Minibinder variants against NifW

The target is the nitrogenase-stabilizing/protective protein NifW from Synechococcus sp.

Target sequence: MSWNHNRRWKDFQALVNAEDYFAFFELPYDPRVVNVNRLHILRKFAQYLAPLEHFQGSEEEWLEQARQALEKAYQTFLTSTPQQEKLFRVFQDYGCPDPVGGCAGCSSSGERGECSPGIPA

Starting binder sequence: SLPSKKSAKERVLFFIGQMEMLERLRKIILMTMEELGIYSPEKYNEFMKAAERMVKRIMLKLLNN

The predicted pose of the binder on its target:
Amino acid sequence: MSWNHNRRWKDFQALVNAEDYFAFFELPYDPRVVNVNRLHILRKFAQYLAPLEHFQGSEEEWLEQARQALEKAYQTFLTSTPQQEKLFRVFQDYGCPDPVGGCAGCSSSGERGECSPGIPA
Amino acid sequence: SLPSKKSAKERVLFFIGQMEMLERLRKIILMTMEELGIYSPEKYNEFMKAAERMVKRIMLKLLNN
């Protein structure tokens, strides 16, 4: 009753603007980077959250993973624009940069394998 | 055991559903602003902030009824 562990998920679920997620996780951020890259950051955040669908740990552990996911998504845009990030991806080791252990399936060409960013529209 | 896989899945799906709604709305906002000749990064950001509020309110009402 003195501390708010149960409220953490409820508080996360209630977050509204992109900036609120950073405040919730106590992650420092540049407001201009977030304003310019708002939905791109949230989209990348969603990409990093997707594997947590099968997460088996506690709620606190899930939130810690989510915090790391948001920090990672933000770092992509900290020193680059969406255009620079796309260009960087293209020629950094076949467009699959891997700070976490591999974007498994960021393959080089358009097969529906693991990562299929090259599939034509 | 009960708050395990299902609870984590629901957390992820809730956020993903929110993002899908925002993505659709973003496209409509951009197209509308371009058609009206009123695009600016500042106005776009203000519209997207409003969209974030509206989508969250809708999502929470549907979830909590």
């Amino acid at each position: 009753m003195s501390w708010n562990h149960n409220r953490r998920w409820k508080d996360f679920q209630a977050l509204v603007n992109a900036e609120d997620y950073f405040a919730f996780f106590e992650l420092p951020y540049d407001p201009r980077v977030v304003n310019v890259n708002r939905l791109h950051i949230l989209r990348k955040f969603a990409q990093y959250l997707a594997p947590l669908e099968h997460f088996q740990g506690s709620e606190e552990e899930w939130l810690e993973q989510a915090r790391q996911a948001l920090e990672k998504a933000y770092q992509t845009f900290l020193t680059s624009t969406p255009q620079q990030e796309k260009l960087f991806r293209v020629f950094q080791d076949y467009g699959c940069p891997d700070p976490v252990g591999g974007c498994a399936g960021c393959s080089s060409s358009g097969e529906r394998g693991e990562c299929s960013p090259g599939i034509p529209a | 055991s009960l708050p395990s896989k299902k609870s984590a899945k629901e957390r992820v799906l809730f956020f993903i559903g929110q993002m899908e709604m925002l993505e659709r709305l973003r496209k409509i906002i951009l197209m509308t602003m371009e058609e009206l000749g009123i695009y600016s990064p500042e106005k776009y950001n203000e519209f997207m902030k409003a969209a974030e509020r509206m989508v969250k309110r809708i999502m929470l009402k549907l979830l909590n009824n």

All structures and outcomes here are computed rather than measured, so real binding may differ.

Q: Is the binder with Ala8Pro predicted to outperform the starting design?

A: No, the two are on par. Ala8, in the binder's first helix, rests against target Phe55. Proline keeps that contact and also reaches target Glu53, but hydrogen bonds from binder Lys9 to target Glu53 and from binder Gln18 to target Tyr21 disappear. Gains and losses may cancel, and the starting design stays.

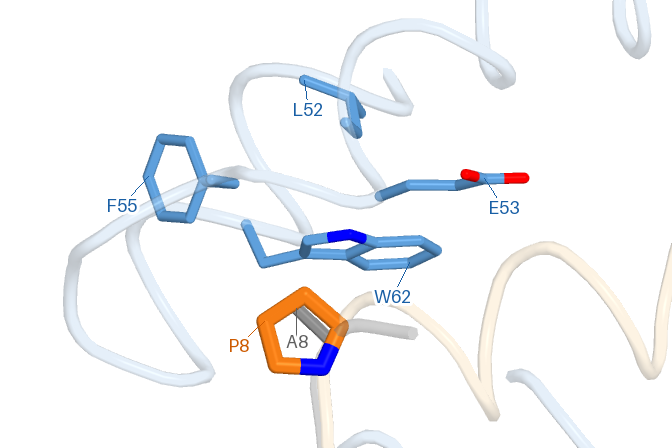
Ala8Pro, with the old side chain in gray, the new one in orange and target Leu52, Glu53, Phe55 and Trp62 in blue. In every panel, a dashed line is a polar contact in that particular model; the text follows the consensus of the predictions, so the two can differ.

Q: Does Phe15Val weaken or strengthen predicted binding?

A: It probably weakens it. From the first helix, the Phe15 ring nestles among target Tyr21, Phe45, Ala46 and Leu49. The smaller valine may fill this hydrophobic pocket less well, but the variant has no reliable modelled placement to confirm that. Phenylalanine stays.

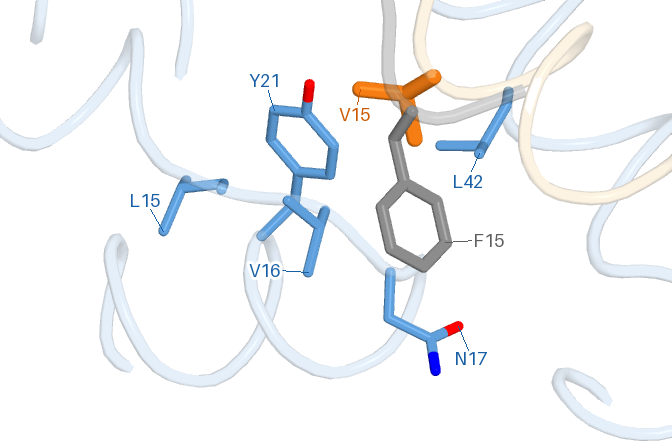
Phe15Val, with the old binder overlaid on the new pose, beside target Leu15, Val16, Asn17, Tyr21 and Leu42.

Q: Does Ser4Val cost anything in predicted binding?

A: Yes, some is probably lost. Ser4, early in the first helix, has no consistent contact with the target, and with valine the binder's placement becomes uncertain. The contacts do not explain this result, and serine is retained.

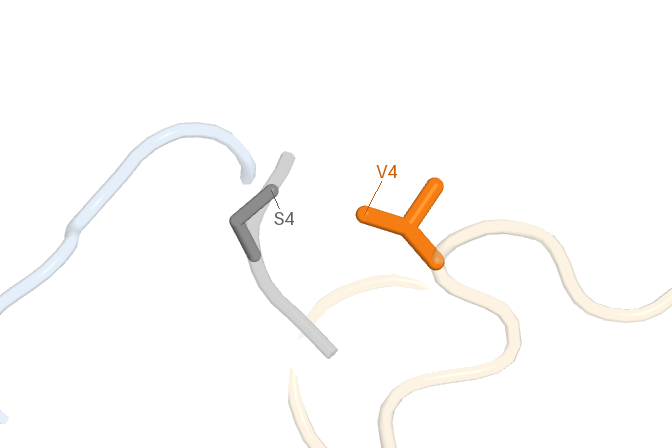
Ser4Val, with the old binder overlaid on the new pose and no target residue near enough to draw.

Q: What happens to binding with Glu52Trp?

A: It is predicted to get weaker. Glu52, in the second helix, forms a salt bridge with target Arg38 and a hydrogen bond with target Asn17, despite the like charge of target Glu19 nearby. The variant's contacts are uncertain, but a bulky, neutral tryptophan cannot form that salt bridge, which may explain the decline. Glutamate stays.

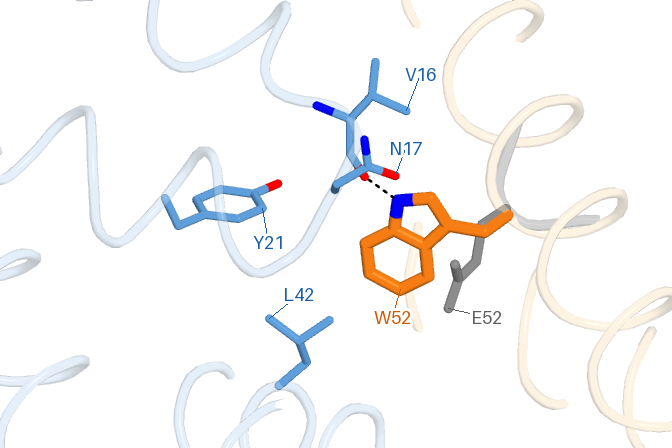
Glu52Trp, with the old binder overlaid on the new pose, beside target Val16, Asn17, Tyr21 and Leu42.

Q: Is the binder worse after Pro3Tyr?

A: No, it is predicted to bind slightly better. Neither residue steadily touches the target from this spot at the start of the first helix. Elsewhere, binder Phe15 gains contact with target Leu42 and binder Glu23 with target Leu39, while binder Ala8 leaves target Phe55 and binder Lys9 loses its hydrogen bond to target Glu53. These mixed shifts offer no clear cause. Pro3Tyr is carried forward.

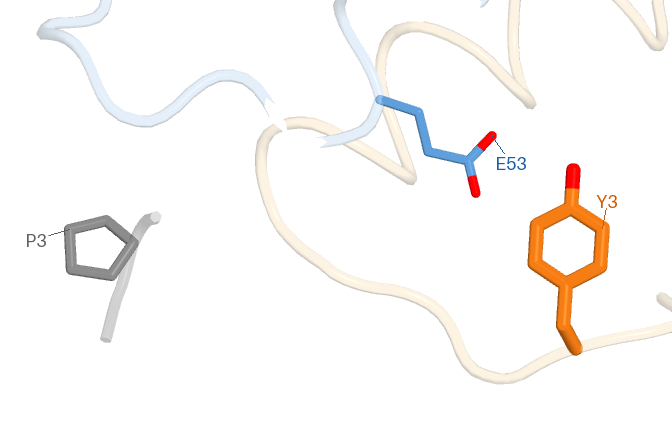
Pro3Tyr, with the old binder overlaid on the new pose, beside target Glu53.

Q: Is Lys56Met expected to outperform the best design so far?

A: No, it underperforms. Lys56, in the second helix, lies against target Val16 and hydrogen-bonds to target Tyr21 and the backbone of target Gln13 and Leu15. Methionine's side chain cannot donate such bonds, a plausible reason for the loss, although the variant cannot be placed with confidence. Lysine stays.

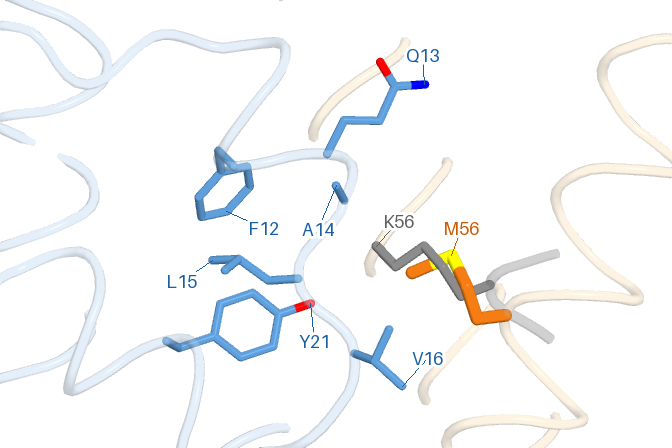
Lys56Met beside target Gln13, Ala14, Leu15, Val16 and Tyr21.

Q: Does Met48Tyr weaken or strengthen predicted binding?

A: It weakens it greatly. Met48, in the second helix, only grazes target Arg38 and Leu39, and the tyrosine variant has no dependable binding position. Such light contacts do not explain so large a drop, though a rigid ring may not fit where flexible methionine does. The substitution is dropped.

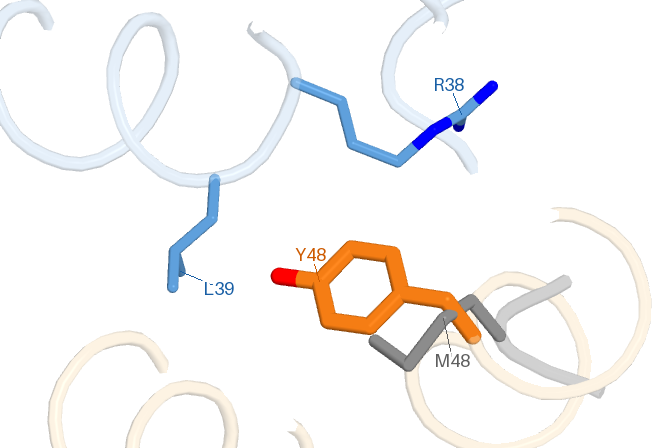
Met48Tyr beside target Arg38 and Leu39.

Q: Does Arg26Glu cost anything in binding?

A: No, it brings a large predicted gain. Both residues touch target Leu39 from the first helix, so charge is the likelier cause. In the starting design, binder Arg26 sits near the positive target Arg43, and glutamate would turn that repulsion into attraction, though it makes no salt bridge in the model. Binder Lys9 also regains its backbone hydrogen bond to target Glu53. Arg26Glu is carried forward.

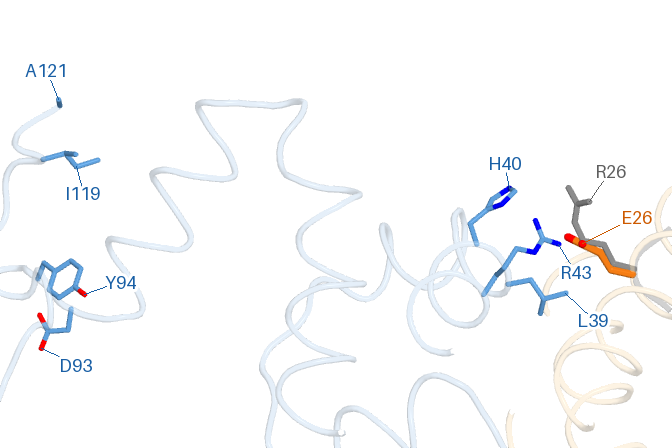
Arg26Glu with target residues including Leu39, His40 and Arg43.

Q: What happens to predicted binding with Lys9Asn?

A: It is roughly unchanged. In the first helix, both residues touch target Glu53 and share a backbone-to-backbone hydrogen bond with it. That bond needs no particular side chain, which probably explains the tolerance. Lysine is retained.

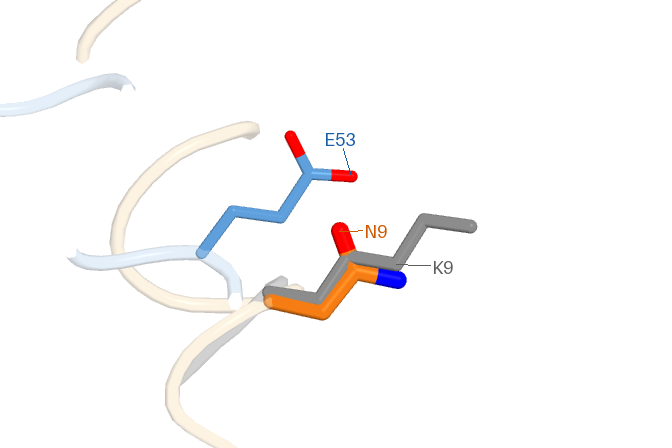
Lys9Asn beside target Glu53.

Q: Is the binder worse after Phe15Val, now that it carries Pro3Tyr+Arg26Glu?

A: No, it is predicted to bind about the same. Valine keeps the ring's contacts with target Phe12 and Leu49 but gives up target Tyr21, Phe45 and Ala46, while binder Lys5 gains a hydrogen bond to target Gln56. This substitution is probably harmful in the second step, so the improved design may be better able to absorb a partly empty pocket. Phenylalanine stays.

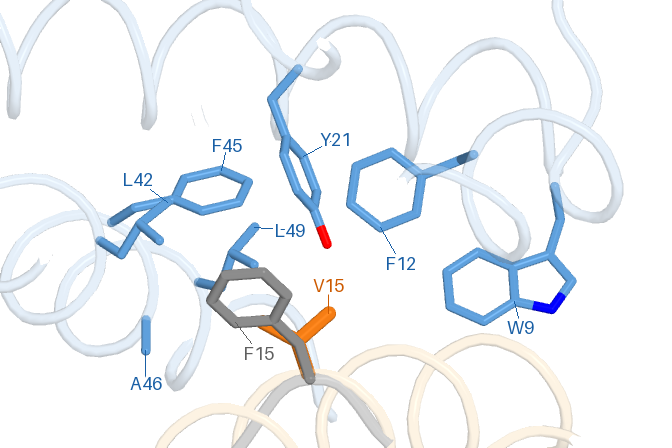
Phe15Val among target Phe12, Tyr21, Leu42, Phe45, Ala46 and Leu49.

Q: Is Arg11Val predicted to outperform the best design so far?

A: Yes, it does better. Arg11, in the first helix, lies against target Trp9 and Trp62. Valine keeps both and adds target Phe12 and Gln13, while binder Ala8 now reaches target Trp9 and binder Val12 reaches target Trp62. A compact, nonpolar side chain seems to let the helix settle closer to this aromatic patch. Arg11Val is carried forward.

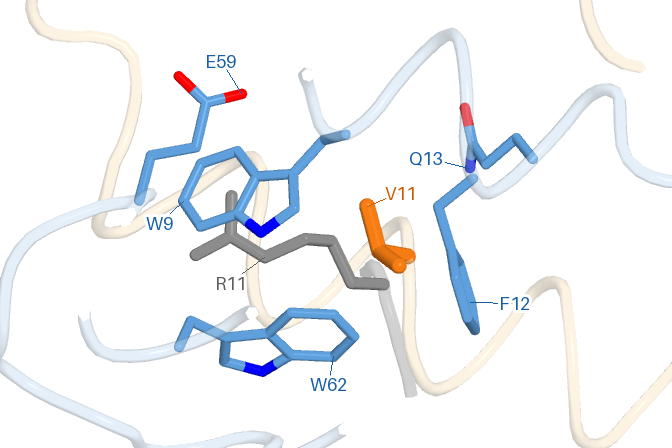
Arg11Val beside target Trp9, Phe12, Gln13, Glu59 and Trp62.

Q: Does Pro41Val weaken or strengthen predicted binding?

A: It strengthens it. Pro41, at the beginning of the second helix, has no lasting target contact, whereas valine meets target Asn35, Val36 and Gln84. Binder Asn45 also gains a hydrogen bond to the backbone of target Asn35. The branched side chain likely helps by extending the packed surface. Pro41Val is carried forward.

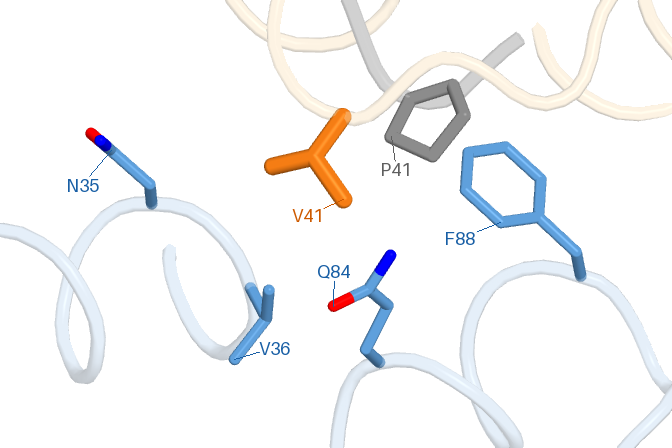
Pro41Val beside target Asn35, Val36, Gln84 and Phe88.

Q: Does Lys56His cost anything in binding?

A: No, predicted binding holds. Like lysine, histidine touches target Ala14 and Val16 and hydrogen-bonds to the backbone of target Gln13, though the bond to target Leu15 is lost. Set beside the methionine result, this suggests that donating a hydrogen bond matters more here than having a long side chain. With no clear gain, lysine stays.

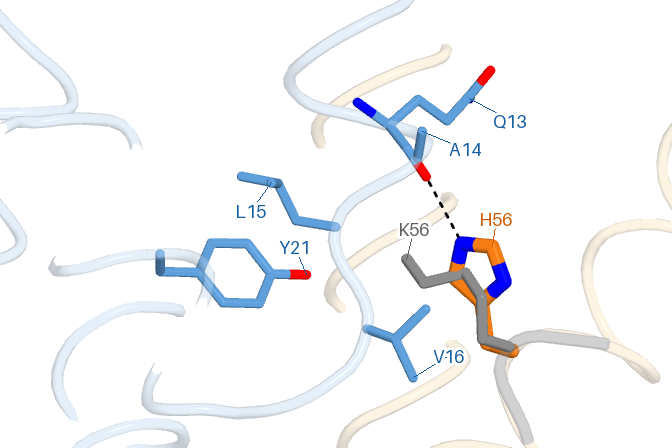
Lys56His beside target Gln13, Ala14, Leu15, Val16 and Tyr21.

Q: What happens to binding with Phe15Leu?

A: It is predicted to get weaker. Leucine still meets target Tyr21, Phe45 and Ala46 but loses target Phe12, Leu42 and Leu49. Nearby, binder Val11 and Val12 shed contacts, and binder Lys9 loses its hydrogen bond to target Glu53. Since the smaller valine is tolerated in one earlier step, size alone is an unlikely explanation, and shape and the surrounding sequence may both matter. Phenylalanine stays.

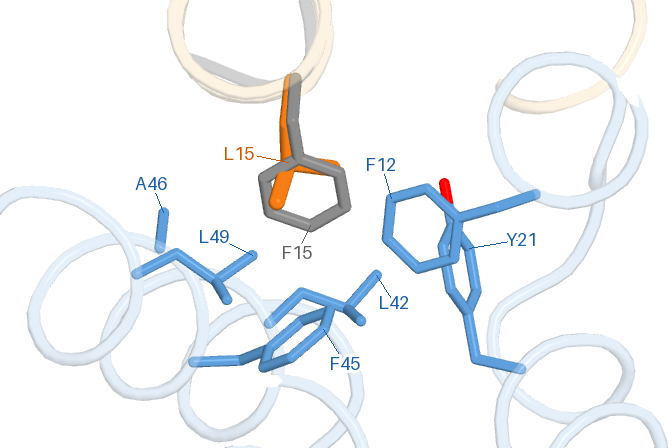
Phe15Leu among target Phe12, Tyr21, Leu42, Phe45, Ala46 and Leu49.

The best design overall carries Pro3Tyr+Arg11Val+Arg26Glu+Pro41Val. Its interface is modelled with confidence, and it is predicted to bind far better than the starting design.

Final binder sequence: SLYSKKSAKEVVLFFIGQMEMLERLEKIILMTMEELGIYSVEKYNEFMKAAERMVKRIMLKLLNN

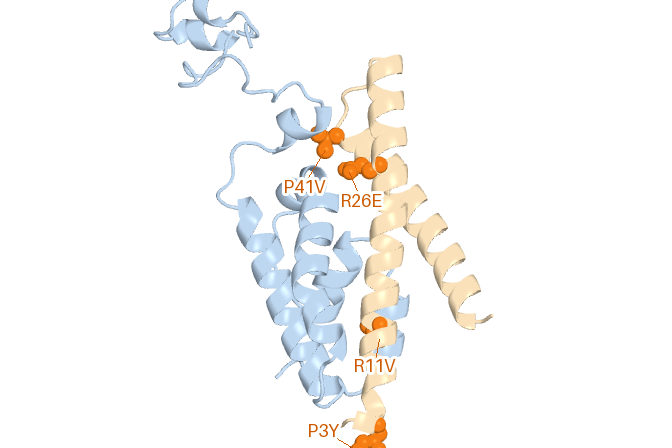
The final complex, with the target in pale blue, the binder in pale orange and the side chains that differ from the start as orange spheres.

On the binder's first helix, the predictions favor nonpolar packing followed by negative charge. A compact valine at position 11 suits target Trp9, Phe12 and Trp62, while binder Val12 and Met19 cover neighboring target leucines. Phenylalanine is the most dependable choice at position 15, spanning the pocket around target Tyr21 and Phe45. Glutamates at 23 and 26 suit the region around target Arg43, with the former making a salt bridge. Tyrosine at 3 is slightly favored, for unclear reasons.

On the second helix, they favor valine at 41 against target Val36, methionine at 48, and a set of polar partners: asparagine at 45 for target Asn35 and Arg38, glutamate at 52 for target Asn17 and Arg38, and a hydrogen-bond donor such as lysine or histidine at 56 for the target backbone at Gln13.

Binder positions 8 and 9 tolerate the substitutions tried. The predictions argue most strongly against tyrosine at 48 and arginine at 26, and also against tryptophan at 52, methionine at 56, leucine at 15 and probably valine at 4. Whether valine is acceptable at 15 appears to depend on the rest of the binder.